Substitutions in a minibinder designed against a sigma factor

The target is a sigma factor from Lysinibacillus parviboronicapiens, possibly a single domain of it.

Target sequence: MELETIYITYMNDIYRYLYSLTKNHTLAEDLLQDAFTKAHITLLGQEIQDIKPWLFKVAYYTYIDSTRNLVVRVYTHRFIKWCIITTTH

Starting sequence of the 92-residue minibinder: QSLPLSPENEAAFEEALRRIDKLAGGKATDAEFEAAIAAIRKLGRNDLVERVKRLRDYARRSASANSPALRVLLRVIKFAIERYRERLAQRQ

Folding the sequences together gives this model.
Amino acid sequence: MELETIYITYMNDIYRYLYSLTKNHTLAEDLLQDAFTKAHITLLGQEIQDIKPWLFKVAYYTYIDSTRNLVVRVYTHRFIKWCIITTTH
Amino acid sequence: QSLPLSPENEAAFEEALRRIDKLAGGKATDAEFEAAIAAIRKLGRNDLVERVKRLRDYARRSASANSPALRVLLRVIKFAIERYRERLAQRQ
Repeated sequence: MELETIYITYMNDIYRYLYSLTKNHTLAEDLLQDAFTKAHITLLGQEIQDIKPWLFKVAYYTYIDSTRNLVVRVYTHRFIKWCIITTTH
Repeated sequence: QSLPLSPENEAAFEEALRRIDKLAGGKATDAEFEAAIAAIRKLGRNDLVERVKRLRDYARRSASANSPALRVLLRVIKFAIERYRERLAQRQ
């Protein structure tokens, strides 16, 4: 399955899930983008057997990180850089 | 809401979506980024303007106007615009 097709297939489901956690459309959209950035980096280097539950896990941990790690949130642009560097091995 | 669904506001949504589609289709020049930013600013979504600015900066640094990562992140912005349009339409 092509990477873009994976995102289109699950984007609305992941958004609704993140909205159910945040009750905030703008925050859910921010988290969706962060989660898909992390997922994209991983999927470039790894084959994931069961995409749907894995993608929901990435979204969940992205949400948890947003609530517990203020240092990462203060450096949002640096967080994207760190995610690219650290999750590609 | 400051952006009711008049013909002018519908045209603003269609222009913003068209500009994002052009960027995602491989026309990610600085001029097209600025046009997309201006169109999204008219929607009142300055948070999305800032995200497009970050993608512009990423495209400049990577010297890549058509990376798969850039296309995916632009489509997330398009998704956000479409959901905003739908929420405003449902309030009418």

Every structure and binding outcome described here is a computational prediction, and none has been measured.

Trial 1. For the R54N/F79V variant, the predicted affinity declines relative to the starting design, which serves as the parent sequence. Binder helix 3 loses a positive charge at position 54, and helix 4 trades an aromatic ring for a small branched side chain. Neither parent nor variant is placed reliably on the target, so no contact explains the decline.

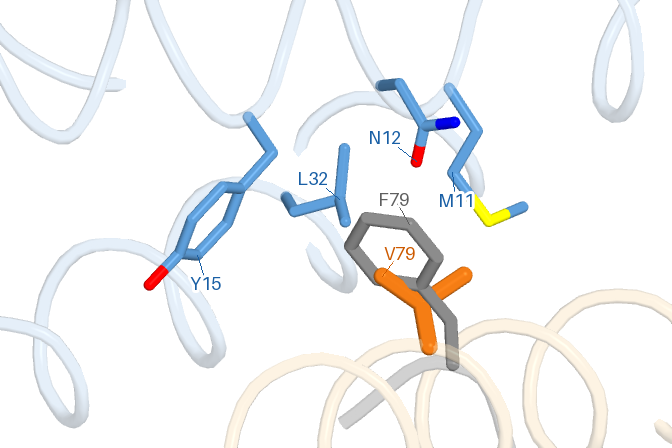
F79V is shown with the old side chain in gray, the new one in orange and target Met11, Asn12, Tyr15 and Leu32 in blue. Dashes in these pictures mark polar contacts in a single prediction; the text follows the consensus of the predictions, so the two can differ.

Trial 2. In terms of predicted binding, F79E/A80H is a step backward from the parent sequence. Adjacent nonpolar residues of binder helix 4 become an acid and a polar ring. This may remove surface useful for packing, but the binding mode remains unresolved.

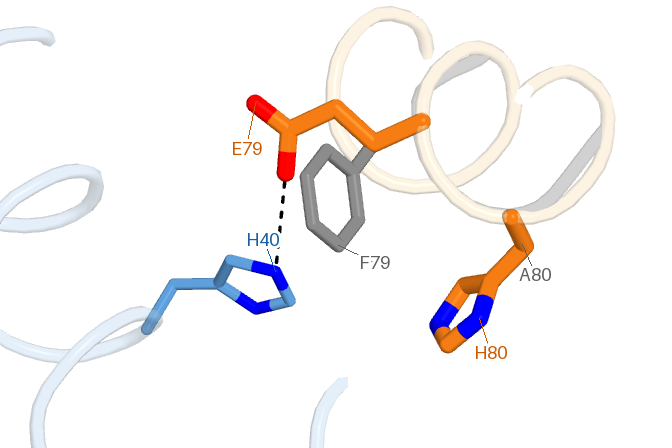
F79E and A80H are shown with target His40, the old binder laid onto the new pose.

Trial 3. Variant L73Q/R83P, modelled against the target, shows a loss in affinity. Both substitutions lie in binder helix 4, where glutamine adds polarity and proline, lacking a backbone amide hydrogen, could disrupt the helix. No dependable complex is available to test either effect.

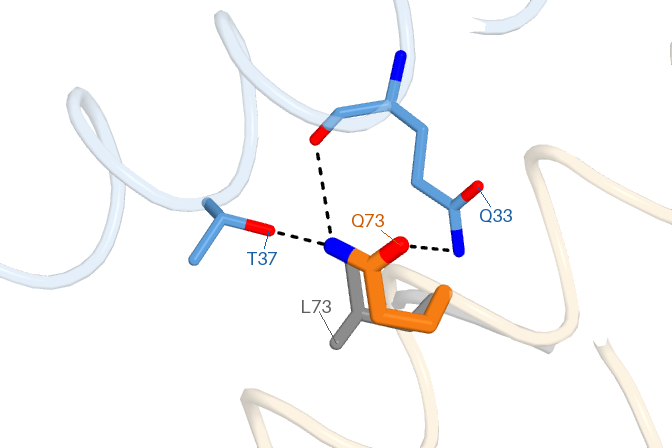
L73Q is shown with target Gln33 and Thr37.

Trial 4. With R54Y/F79V, the binder is predicted to hold the target less firmly. Its placement is again uncertain. Tyrosine and asparagine at binder position 54 have both fared poorly alongside Val79, which could reflect the loss of Phe79, of Arg54 or of both.

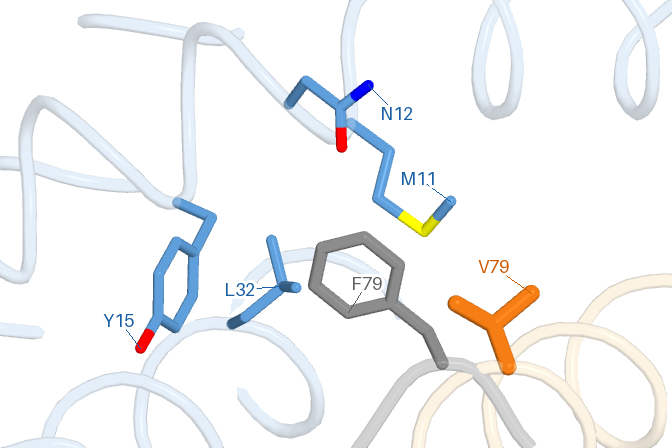
F79V is shown with target Met11, Asn12, Tyr15 and Leu32.

Trial 5. A80I/R83L in the binder leaves predicted binding about as it is, and the parent sequence is retained. Both substitutions make helix 4 more hydrophobic, yet the added nonpolar surface does not settle the binder into a defined position on the target.

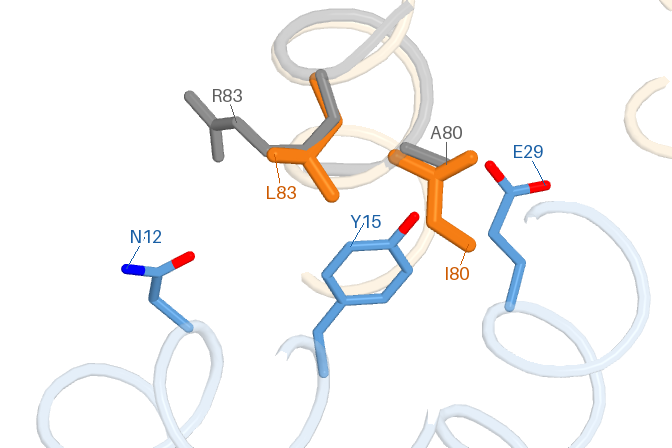
R83L and A80I are shown with target Asn12, Tyr15 and Glu29.

Trial 6. The R54I/L73E change seems to hurt predicted binding. It removes a positive charge from binder helix 3 and puts a negative one in place of a leucine in helix 4. With no trustworthy geometry before or after, the cause cannot be located.

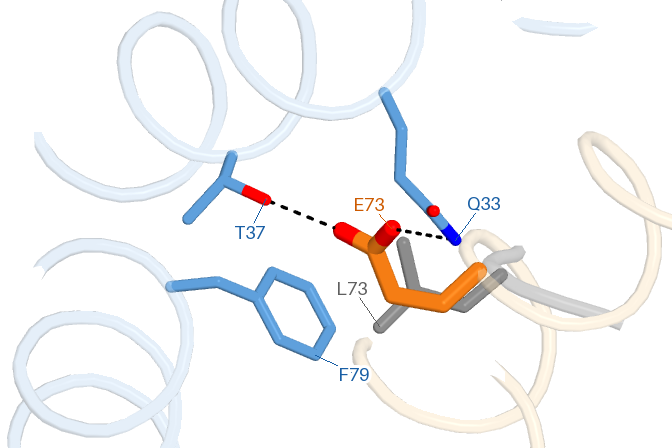
L73E is shown with target Gln33, Thr37 and Phe79.

Trial 7. For the D47S/R51E variant, the computed affinity falls. Binder helix 3 loses an acid at position 47 and has its charge reversed at position 51. The docking stays ambiguous and offers no explanation.

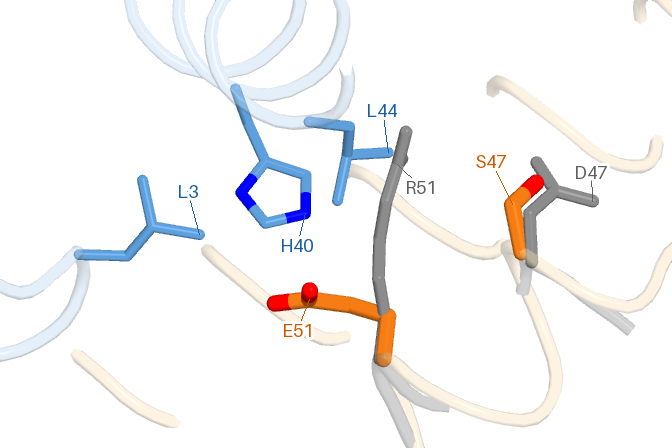
R51E and D47S are shown with target Leu3, His40 and Leu44, the old binder laid onto the new pose.

Trial 8. R51H/F79W is a setback for predicted binding. A shorter, mostly neutral side chain enters binder helix 3 and a larger aromatic ring enters helix 4. The complex is still too poorly defined to show which matters, and the starting design remains the parent sequence.

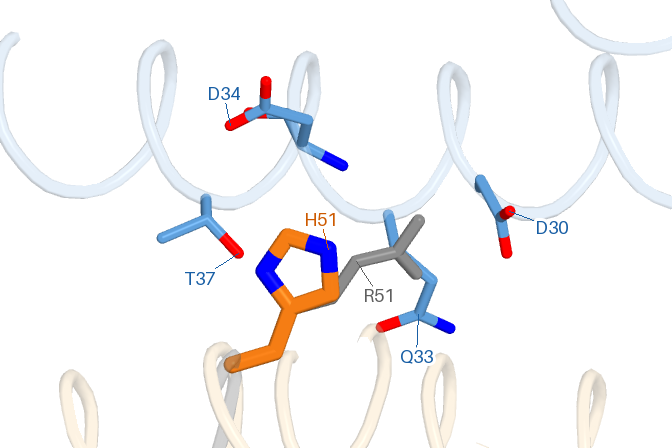
R51H is shown with target Asp30, Gln33, Asp34 and Thr37, the old binder laid onto the new pose.

Trial 9. Variant L73H/R75H, modelled against the target, shows a gain in affinity and becomes the parent sequence. A well-defined complex now emerges, with binder helix 4 lying on the target. Binder His73 packs against target Gln33 and Thr37 and hydrogen bonds to Thr37, while binder His75 rests against target Glu4 and Ile8 and hydrogen bonds to Glu4. Histidine combines a flat packing face with polar nitrogens, which plausibly suits these partly polar sites. The separate contributions of the substitutions are unknown.

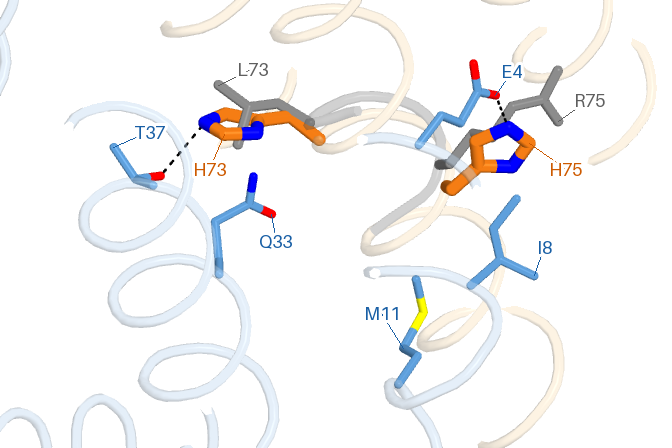
L73H and R75H are shown with target Glu4, Ile8, Met11, Gln33 and Thr37.

Trial 10. With R54K/A80H, the binder is expected to hold the target far less firmly. In the parent sequence, Arg54 makes no lasting contact, whereas Ala80 sits against target Glu29. The variant loses its defined placement. Crowding by the larger His80 is a reasonable inference, although an indirect effect of Lys54 is not excluded.

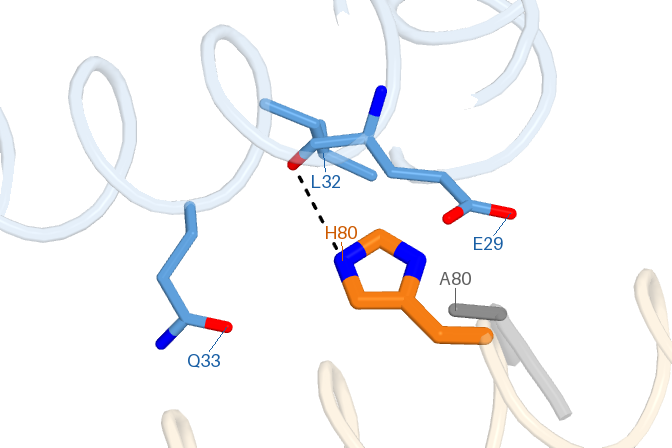
A80H is shown with target Glu29, Leu32 and Gln33.

Trial 11. A80K/R83L in the binder greatly weakens predicted binding. The parent's Ala80 lies against target Glu29 and its Arg83 only grazes that residue, while the variant cannot be positioned reliably. Lysine might have paired with the glutamate, but its length may be hard to accommodate, and Leu83 removes a nearby positive charge at the same time.

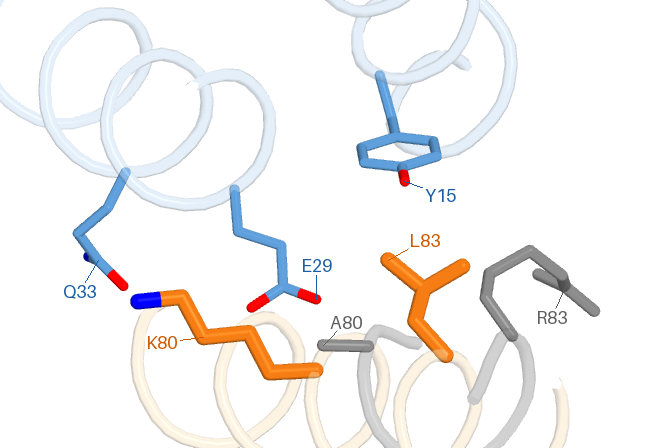
A80K and R83L are shown with target Tyr15, Glu29 and Gln33.

Trial 12. The A69M/V72L change seems to help predicted binding greatly, and both substitutions are carried forward. In binder helix 4, Ala69 touches only target His40, whereas Met69 also reaches Thr37. Leu72 keeps the packing of Val72 against target Tyr7 and Phe36 and exchanges Glu4 for His40. The longer nonpolar side chains probably fill this aromatic patch more completely.

The binder also shifts, bringing its Arg83 against target Tyr15. Binder Asp47 leaves target Thr26 and the like-charged Asp30, and binder Arg71 stops packing against target Glu4. Relief of repulsion may therefore contribute, and neither substitution can be credited alone.

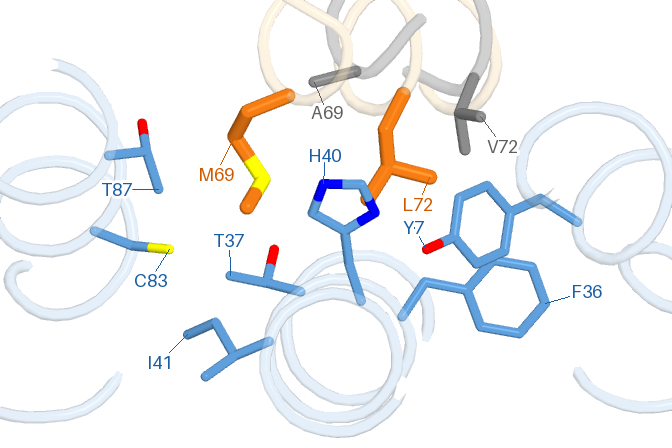
V72L and A69M are shown with target Tyr7, Phe36, Thr37, His40 and Ile41.

Trial 13. For the H73Y/V76Y variant, the predicted affinity declines sharply. In the parent sequence, His73 packs against target Gln33 and hydrogen bonds to Thr37, and Val76 nestles among target Met11, Leu32 and Gln33. With the tyrosines, no reliable arrangement is found. Their rings may be too large here, and a tyrosine hydroxyl would be poorly placed to reproduce the histidine's hydrogen bond.

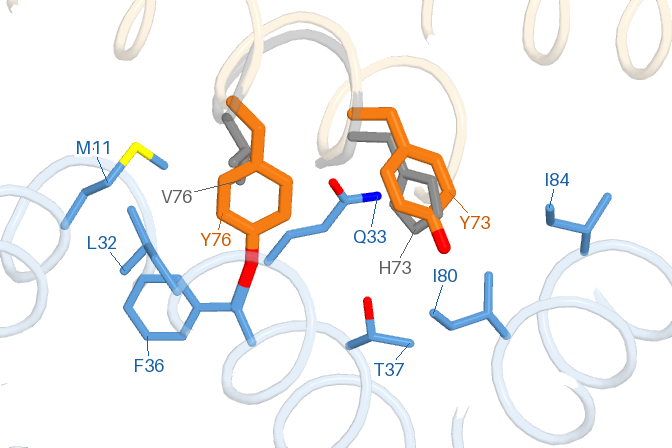
V76Y and H73Y are shown with target Met11, Leu32, Gln33, Phe36 and Thr37.

Trial 14. In terms of predicted binding, F79M/R87T is a large step backward. The parent's Phe79 covers target Met11, Asn12, Tyr15 and Leu32. Further along helix 4, its Arg87 forms a salt bridge with target Glu29 and both packs against and hydrogen bonds to His25. The variant's docking becomes uncertain, perhaps because methionine lacks the broad ring face, because threonine lacks the reach and charge, or both.

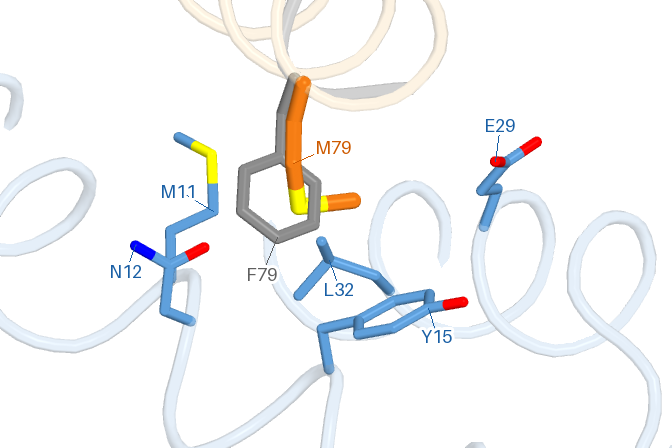
F79M is shown with target Met11, Asn12, Tyr15, Glu29 and Leu32.

Trial 15. Variant R61V/R71Q, modelled against the target, shows a large loss in affinity. Position 61 in binder helix 3 has no persistent target contact as either residue. Arg71 in helix 4 forms a salt bridge with target Glu4, whereas the neutral Gln71 finds no stable partner. The binder shifts, and although its Arg51 gains packing against target Asp30, His73 loses its hydrogen bond to target Thr37 and Val76 leaves target Met11 and Leu32. The salt bridge may thus help hold the helix in register, though Val61 could act through the binder's fold.

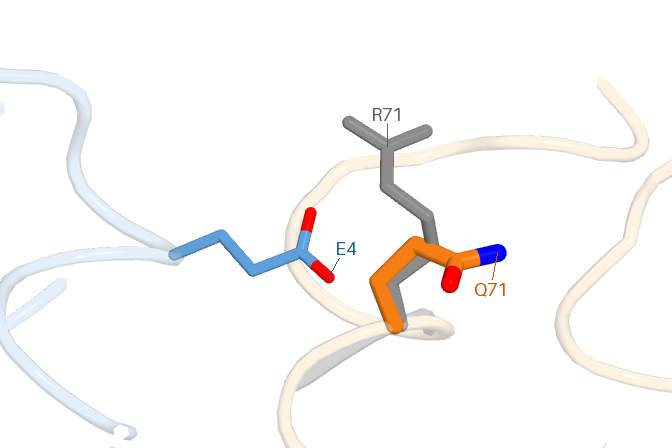
R71Q is shown with target Glu4.

Trial 16. With L72Y/A80Y, the binder's predicted hold on the target is much weaker. The parent's Leu72 fits against target Tyr7, Phe36 and His40, and its Ala80 against Glu29, but the variant has no settled binding mode. A rigid tyrosine ring may overfill either site, even one lined with aromatic residues.

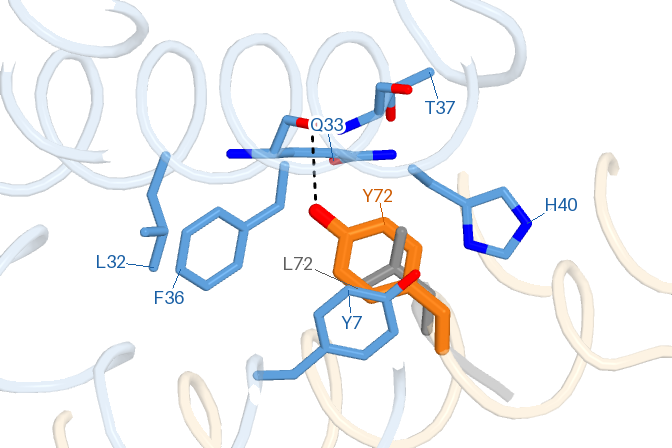
L72Y is shown with target Tyr7, Leu32, Gln33, Phe36, Thr37 and His40.

Trial 17. R45F/R87L in the binder markedly weakens predicted binding. Arg45, in a loop, and Arg87, in helix 4, each form a salt bridge with target Glu29, and Arg87 also engages target His25. Nonpolar replacements can supply neither the charge nor the side-chain hydrogen bonding, and the complex becomes ill-defined. Together with trial 14, this suggests a need for positive charge near Glu29, although neither arginine is tested alone.

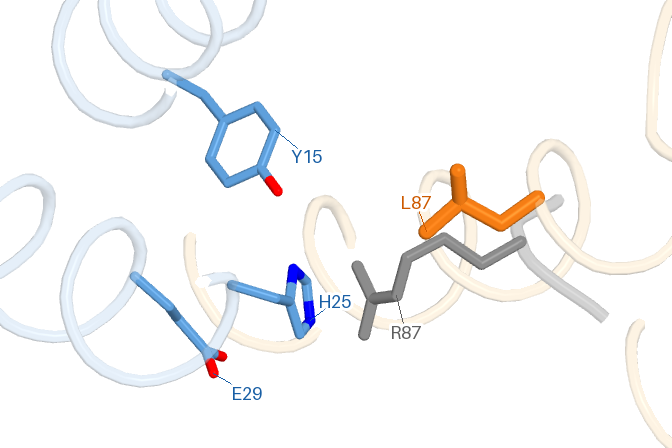
R87L is shown with target Tyr15, His25 and Glu29.

Trial 18. The P68S/V76L change seems to help predicted binding, and the variant becomes the parent sequence. In binder helix 4, Pro68 only brushes target His40, whereas Ser68 hydrogen bonds to it. Leu76 meets the same target residues as Val76, namely Met11, Leu32 and Gln33, as the binder shifts position. Leucine is slightly larger and favors helices more than valine does, so it may fit more snugly without the bulk of tyrosine. Either substitution could account for the gain.

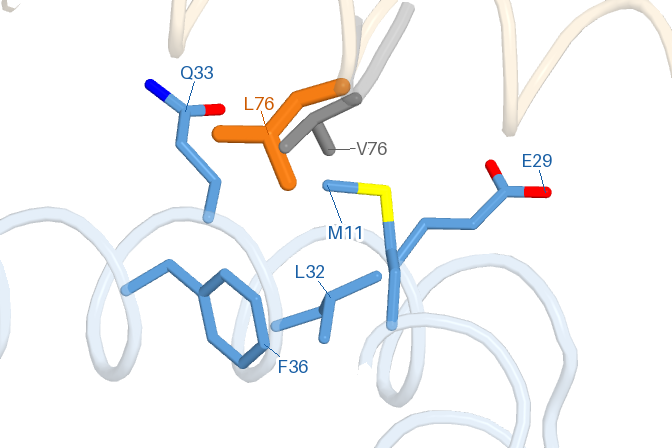
V76L is shown with target Met11, Glu29, Leu32, Gln33 and Phe36.

Trial 19. For the I77R/A80F variant, the predicted affinity drops steeply, and the parent sequence is retained. Binder Ile77 has no consistent target contact, whereas Arg77 hydrogen bonds to target Gln33. Phe80 keeps the packing of Ala80 against target Glu29 and adds Leu32. These added contacts do not explain the loss. Strain from the large ring is possible, as is a cost to the binder's own packing from replacing isoleucine.

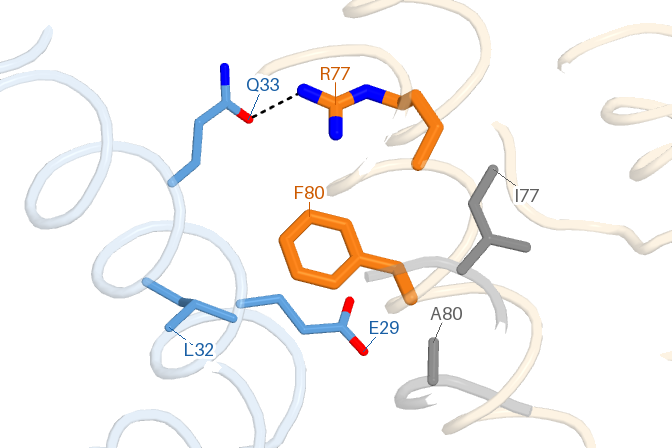
A80F and I77R are shown with target Glu29, Leu32 and Gln33.

The best design is the variant from trial 18, which carries P68S, A69M, V72L, L73H, R75H and V76L. It is predicted to bind far better than the starting design, through a confidently modelled interface.

Final sequence: QSLPLSPENEAAFEEALRRIDKLAGGKATDAEFEAAIAAIRKLGRNDLVERVKRLRDYARRSASANSSMLRLHLHLIKFAIERYRERLAQRQ

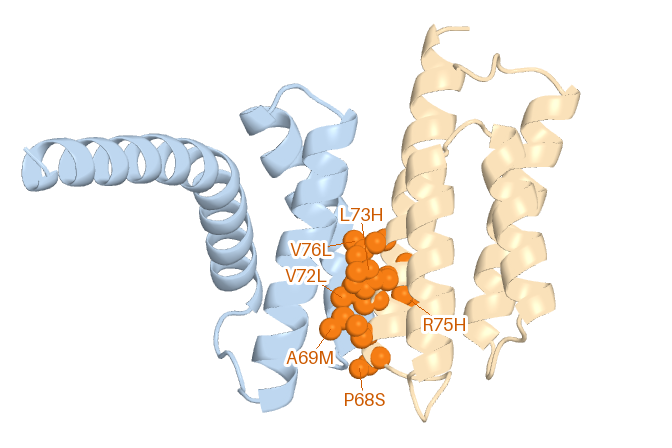
The final complex is shown with the target in pale blue, the binder in pale orange and side chains that differ from the start as orange spheres.

The predictions favor a binder that lays helix 4 across the target's helical face with a nonpolar center, although each preference rests on paired substitutions. Medium-sized side chains suit binder positions 69, 72 and 76, with methionine against target Thr37 and His40, leucine against Tyr7, Phe36 and His40, and leucine against Met11, Leu32 and Gln33. Phenylalanine is favored at position 79, over target Met11, Asn12, Tyr15 and Leu32.

Around this center, the predictions favor hydrogen bonds from binder Ser68 to target His40, His73 to Thr37, His75 to Glu4 and Arg51 to Gln33, with binder Arg83 packed against target Tyr15. They also favor positive charge at both ends of the site, where binder Arg71 pairs with target Glu4, and binder Arg45 and Arg87 with Glu29. In the final model, Arg87 also hydrogen bonds to target Tyr15 and rests against His25. Binder Asp47 remains close to Glu29, a possible source of repulsion.

The predictions argue against removing these arginines, placing tyrosine at binder positions 72, 73 or 76, or enlarging Ala80, since every larger residue tried there in a well-docked parent accompanies a large loss in predicted binding.